The target is a eukaryotic KOW domain-containing protein.

Target sequence: MVKVSPIVSSSRRKSRAAHFKAPSDQRRVIMSAPLSKELREKYNVRSIPIRKDDEVTIVRGSNKGREGKITSVYRLKYVVHVERVTRDKANGQSVPLGIHPSNVVITKLKLDKDREDILARSKVGRELAANNKVTA

Starting minibinder: GEEAEEELDAIEEALEEAKRPFGDLFDELSEALEESNEEPSEEAFEEVLQEALARNPDFVRALQALEAFESQ

This is the structural model for those sequences.
Amino acid sequence: MVKVSPIVSSSRRKSRAAHFKAPSDQRRVIMSAPLSKELREKYNVRSIPIRKDDEVTIVRGSNKGREGKITSVYRLKYVVHVERVTRDKANGQSVPLGIHPSNVVITKLKLDKDREDILARSKVGRELAANNKVTA
Amino acid sequence: GEEAEEELDAIEEALEEAKRPFGDLFDELSEALEESNEEPSEEAFEEVLQEALARNPDFVRALQALEAFESQ
């Protein structure tokens, strides 16, 4: 019984079901990976949505200690594929393993204009918290 | 102010810690799917995510704290 929904139809339950009206924000947080200590100090950013071509180290799970470049990001499946991190099928074929971004640490960022914009917005958001939001 | 930045750092740290159960869950799911040679739908992954969120109050709490911080 892994898929049985509650039978309830009250308006409050409809409101709870609607809490996913902005799922991309939750997905973005879930699909973010922590930066290495060096990168956090360099960019003053703790984590960032993971991206293809970032270099990462796997820090948890059976592949702990492996390093590689992100080859694919599957936001709908909540996993990434890391270069050379594969599993052998029974027929001898290697297939990529799905690794959740919470199990990796970004060691090198792929920088382009989009990535620099993301980093700049994160820095501006922290500065706005310091200056323009309700005084803490 | 400086206290607001410290609050944001603490919220982000809590989110990082609370994301660990998702890593375990999605690693297990990925391995099981490769064993069955079956590709689940996007809705199936979303249902797993919702179940994981329901079982992980620390993540929900930390996410709510971030939302409250950002709307202040």

Every structure and outcome here is a model's prediction, plausible but unverified by experiment.

## Trial 1

Q: The E5M/E16Q variant and the starting binder are predicted to bind about equally. True or false?

A: False; the variant is predicted to bind far better and becomes the incumbent, the design to beat. Both swaps sit in the binder's first helix. M5 rests against target A130 as E5 did, perhaps a better match for that nonpolar residue. Q16 gives up a salt bridge with target R46 and lies against target P34, while binder G23 gains a backbone hydrogen bond to target N103. Neither swap can be credited alone.

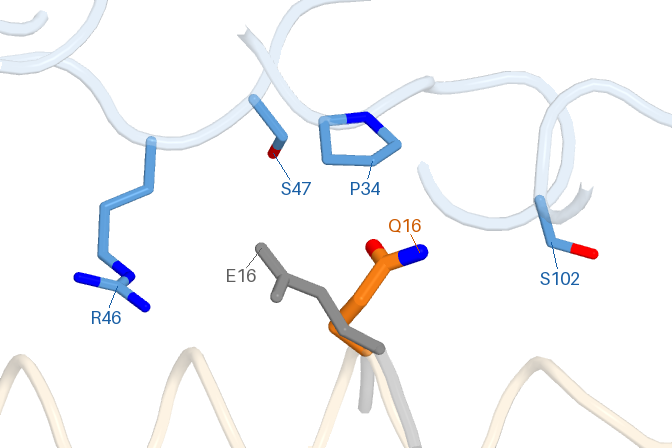
E16Q with target P34, R46, S47 and S102; close-ups show the old side chain in gray, the new in orange and target residues in blue. Each close-up shows one of several predicted models, with close polar atoms joined by dashes; the description keeps to bonds found in a majority of the models.

## Trial 2

Q: With F22Y, is predicted binding tightened or loosened?

A: Greatly loosened, by the look of it. Binder F22, in the first helix, leans on target I30, but the tyrosine variant cannot be placed reliably on the target. This nonpolar contact may leave little room for anything larger than phenylalanine.

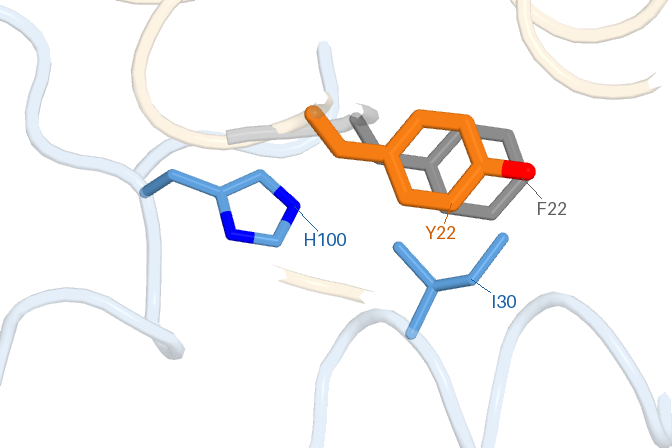
F22Y with target I30 and H100.

## Trial 3

Q: Is S30A/E47R something I'd regret ordering, going by predicted binding?

A: Probably; modelled binding gets much worse. In the binder's first helix, A30 grazes target G98 just as serine did. In the second, E47 brushed target S10, whereas R47 finds no lasting partner. The binder shifts, its D24 gaining a salt bridge with target R60 while its A4 and K19 lose their packing against target A130 and V29. The blame cannot be divided between the swaps.

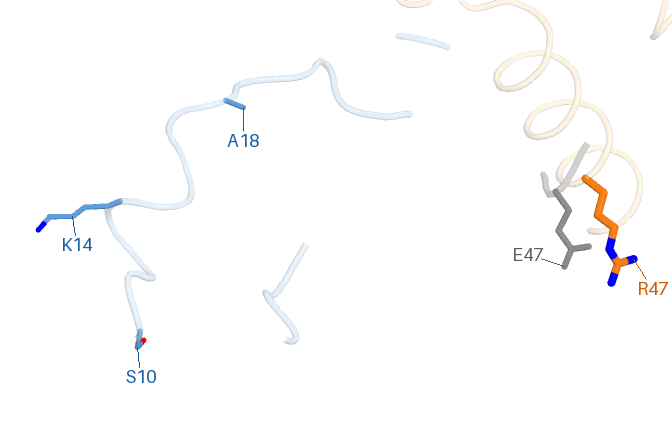
E47R with target S10, K14 and A18.

## Trial 4

Q: Could you say whether, after E34Y, the binder is expected to attach better?

A: No, it is expected to attach less well. Binder E34, in the first helix, only skims target R87, K89 and V95. The tyrosine settles against target P96 and L97, but the binder moves. Despite new salt bridges to target R46 and R60, binder D27 loses its hydrogen bonds to target N103 and the H100 backbone, and binder L15 leaves target V29. The ring's new contacts seem to cost more than they bring.

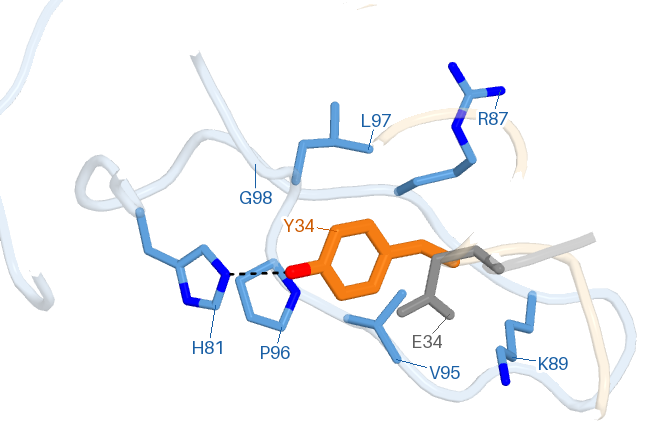
E34Y with target H81, R87, K89, V95, P96, L97 and G98.

## Trial 5

Q: F22W/F45L and the incumbent bind about equally in the model. True or false?

A: False; the variant is predicted to bind worse. Binder W22 still meets target I30, while L45, in the second helix, trades phenylalanine's contact with target K77 for L76. The binder is displaced, its K19 losing target V29 and its E46 losing target K21. An oversized ring at 22 would fit the F22Y result, though leucine may contribute.

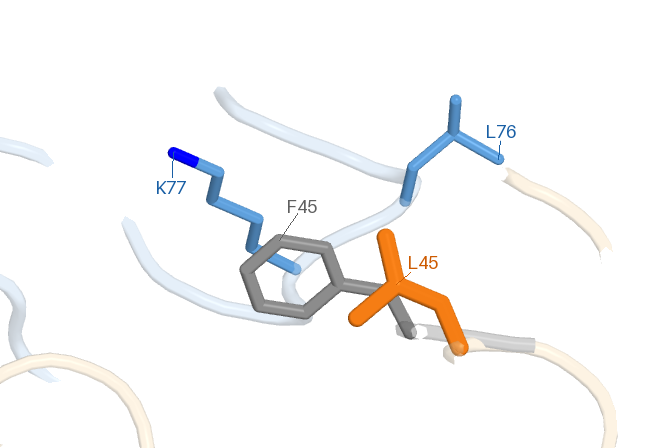
F45L with target L76 and K77.

## Trial 6

Q: Does F22W/E38A tighten or loosen modelled binding?

A: It appears to loosen it sharply. Binder W22 again touches target I30, and A38, in the loop after the first helix, drops glutamate's faint contact with target V8. The binder shifts and loses the same V29 and K21 contacts, and its L63 parts from target Q26. Tryptophan is never tested alone, but every variant that enlarges F22 fares worse.

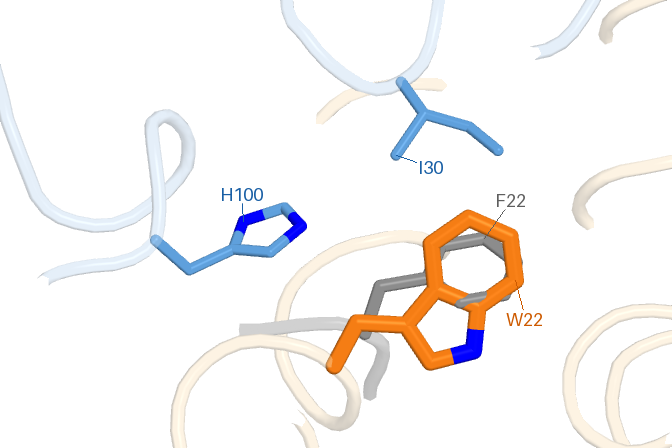
F22W with target I30 and H100.

## Trial 7

Q: Would I regret ordering E47L, as far as predicted binding goes?

A: Probably; it is expected to bind worse. Binder position 47 loses its light touch on target S10, and binder E46 and L63 lose target K21 and Q26. So marginal a contact hardly explains the result. Since the arginine variant also suffered, the negative charge may help near this basic stretch of the target.

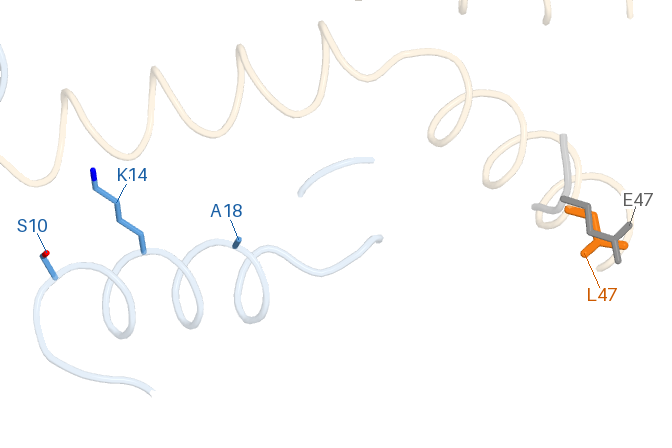
E47L with target S10, K14 and A18.

## Trial 8

Q: After Q16E/E28Q, does the modelled binder attach better than before?

A: No, it is predicted to attach much less well. Binder E16 leaves target P34 and recovers its salt bridge with target R46. Q28, also in the first helix, loses glutamate's slight contact with target M1. The binder slides, again giving up packing with target V29 and K21. Either swap could be responsible, but restoring a salt bridge evidently guarantees nothing.

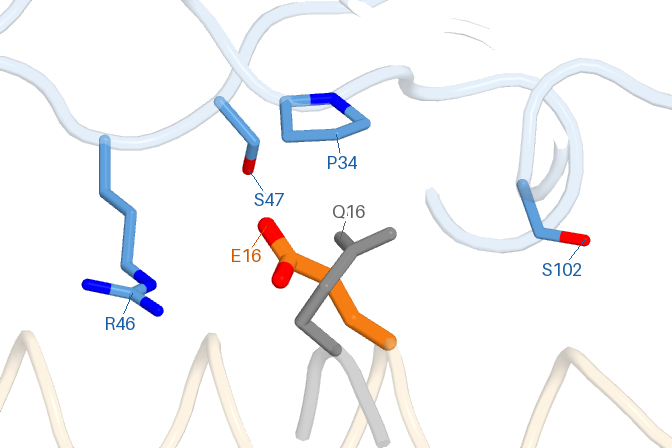
Q16E with target P34, R46, S47 and S102.

## Trial 9

Q: F45M leaves predicted binding about where it was. True or false?

A: False; the variant is predicted to bind better and becomes the incumbent. Binder F45 lay against target K77, whereas M45 reaches L76, K77 and Y78. A flexible, unbranched side chain may follow this surface better than a rigid ring or branched leucine. Binder S30 and L33 now meet target V79 and K77, and binder E39 hydrogen-bonds to target Y74, although binder A4, E46 and L49 lose packing contacts.

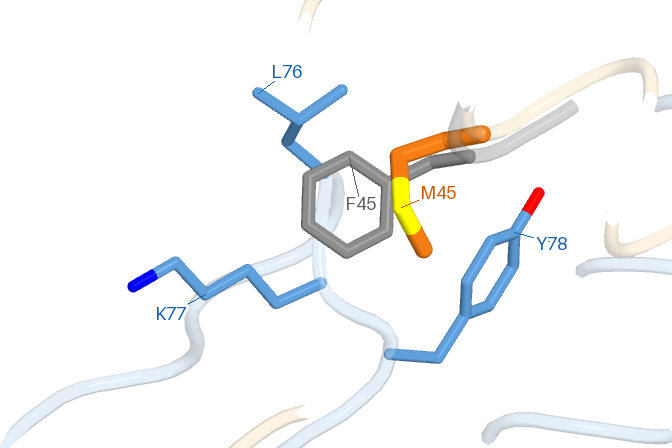
F45M with target L76, K77 and Y78.

## Trial 10

Q: With S30L, is the predicted grip tighter or looser?

A: Much looser, it seems. Binder S30 nestles against target V79, but leucine meets G98 and the binder is repositioned. Some new contacts form, yet binder G1 loses its backbone hydrogen bond to target A130, and binder Q16 and L33 leave target P34 and K77. Leucine may be too bulky here. The alanine variant also fared badly, albeit alongside E47R, so serine's hydroxyl could matter too.

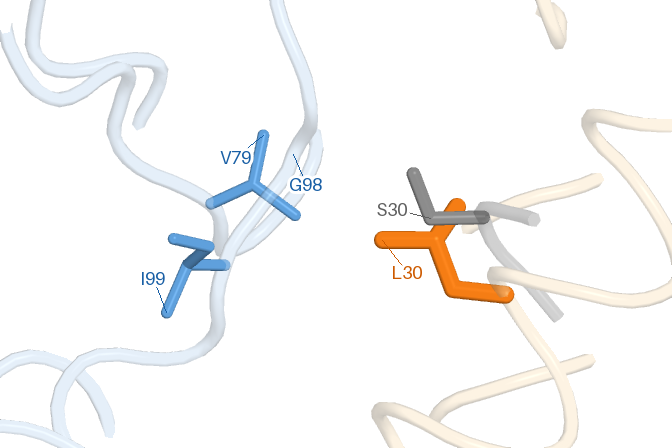
S30L with target V79, G98 and I99.

## Trial 11

Q: Is Q50E an order I'd regret, judging by modelled binding?

A: Not really; predicted binding is about unchanged, and the incumbent stays. Neither side chain at this position in the binder's second helix holds a steady contact here. Elsewhere, a salt bridge forms between binder E39 and target K77 while one between binder E46 and target R27 breaks, perhaps an even trade.

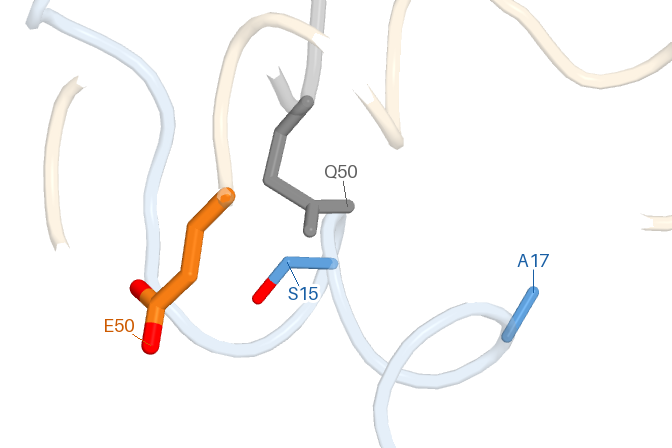
Q50E with target S15 and A17.

## Trial 12

Q: Could you tell me whether E39D is expected to make the binder attach better?

A: No, it is expected to attach about as before, so the swap is not kept. Binder E39, in the loop between the first two helices, hydrogen-bonds to target Y74. The shorter aspartate keeps the charge but merely brushes target K77, suggesting that the hydrogen bond contributes little.

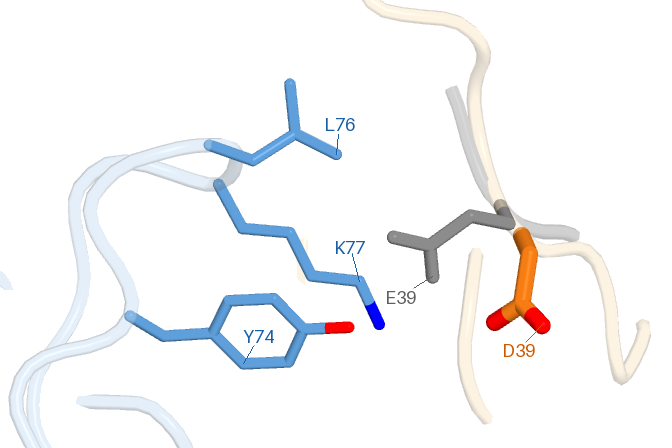
E39D with target Y74, L76 and K77.

## Trial 13

Q: D9E/R20E and the incumbent are predicted to bind about equally. True or false?

A: True, about equally in the model, and the incumbent stays. In the binder's first helix, E9 only grazes target R126, with which D9 formed a salt bridge. E20 stays against target R60 but removes the like-charge pairing that R20 had with it. A loss and a gain may cancel, or neither may matter much.

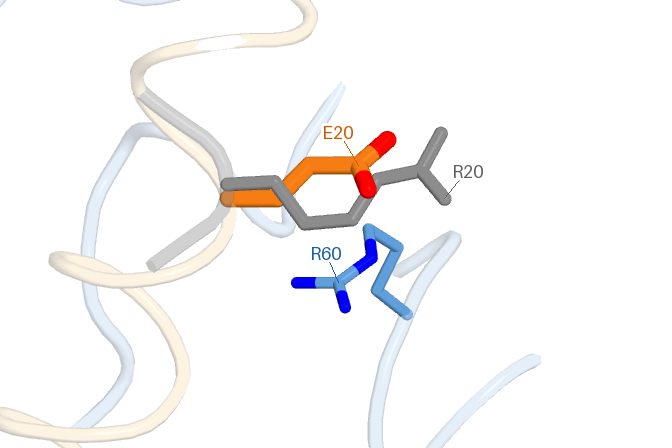
R20E with target R60.

## Trial 14

Q: Does L53R tighten or loosen binding in the prediction?

A: It loosens it considerably, by the look of it. Binder L53, in the second helix, lightly touches target Q26, and arginine forms a hydrogen bond to that residue. Other contacts appear too, but binder F59 loses target V29, binder L33 loses target K77, and the bond to target Y74 goes. A long, charged side chain may disturb the nonpolar packing nearby.

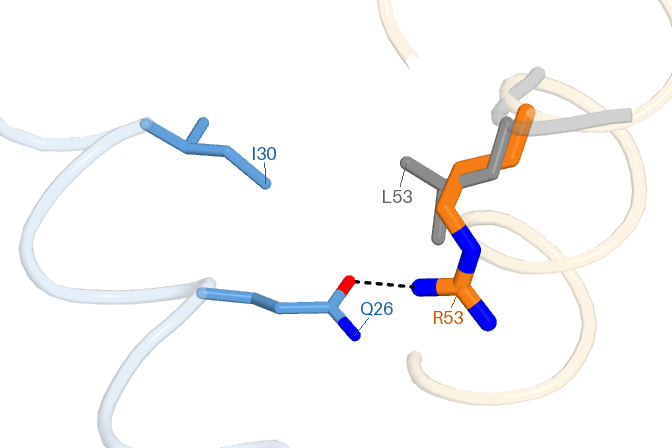
L53R with target Q26 and I30.

## Trial 15

Q: Would I regret ordering G1S/E67R, on predicted binding alone?

A: No, it is predicted to improve binding, and it becomes the incumbent. At the binder's N-terminus, S1 keeps glycine's backbone hydrogen bond with target A130. In the third helix, E67 sat near the like-charged target D25, and R67 turns that repulsion into a salt bridge. Binder F59 and L63 add contacts with target Q26 and V29 respectively, while binder M45 loses target Y78. The charge reversal is the likelier cause, though it is not tested alone.

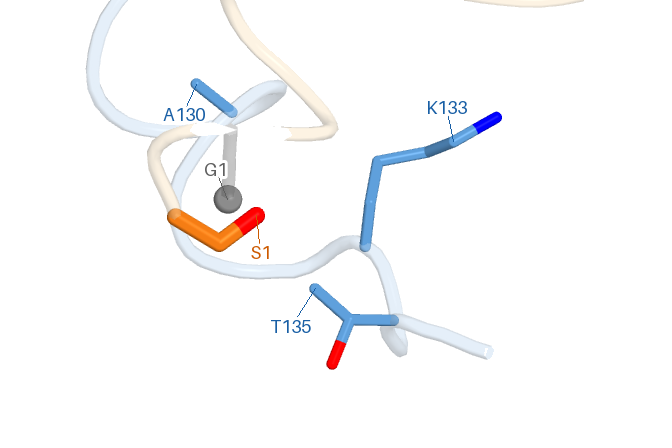
G1S with target A130, K133 and T135.

## Trial 16

Q: Would you say whether, after A32I, the binder is predicted to attach better?

A: No, the prediction is about as before, and the incumbent stays. Neither alanine nor isoleucine at this position in the binder's first helix keeps in touch with the target, so the extra nonpolar bulk presumably has nothing to cover.

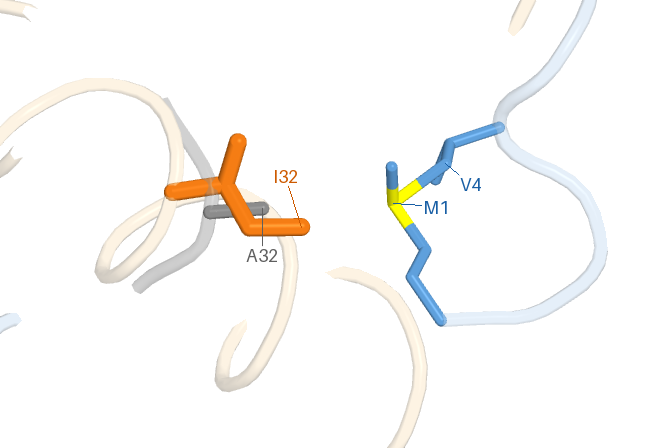
A32I with target M1 and V4.

## What the predictions favor

The best design carries G1S/E5M/E16Q/F45M/E67R and is predicted to bind far better than the starting binder, with a confidently modelled interface.

Final sequence: SEEAMEELDAIEEALQEAKRPFGDLFDELSEALEESNEEPSEEAMEEVLQEALARNPDFVRALQALRAFESQ

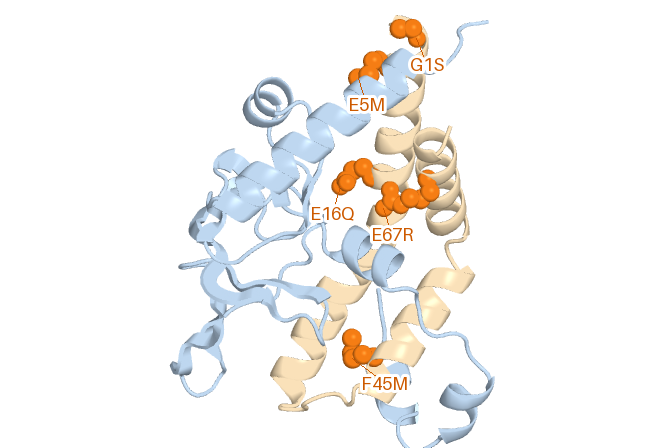
The final complex, with the target in pale blue, the binder in pale orange and the side chains that differ from the start as orange spheres.

The predictions favor nonpolar cover for the target helix bearing Q26, V29 and I30, supplied by binder L15, F22, F59 and L63, with K19 lying across V29 and hydrogen-bonding to the target backbone. Target L76 and K77 suit a flexible methionine at binder 45, and V79 a small serine at binder 30. Binder F26 covers target Y78 and H100, while M5 and Q16, which arrived together, meet target A130 and P34.

Around these contacts, the favored design sets acidic D9 and E12 against target R46 and R126, acidic D24 against target R60, and basic R67 against target D25. Binder G23 and D27 hydrogen-bond to target N103.

The predictions argue against larger rings at binder 22, leucine at 30, tyrosine at 34, arginine at 53 and removing the glutamate at 47, while the swaps tried at 32, 39 and 50 make little difference. Above all, they disfavor buying one new contact at the cost of shifting the binder off its established ones.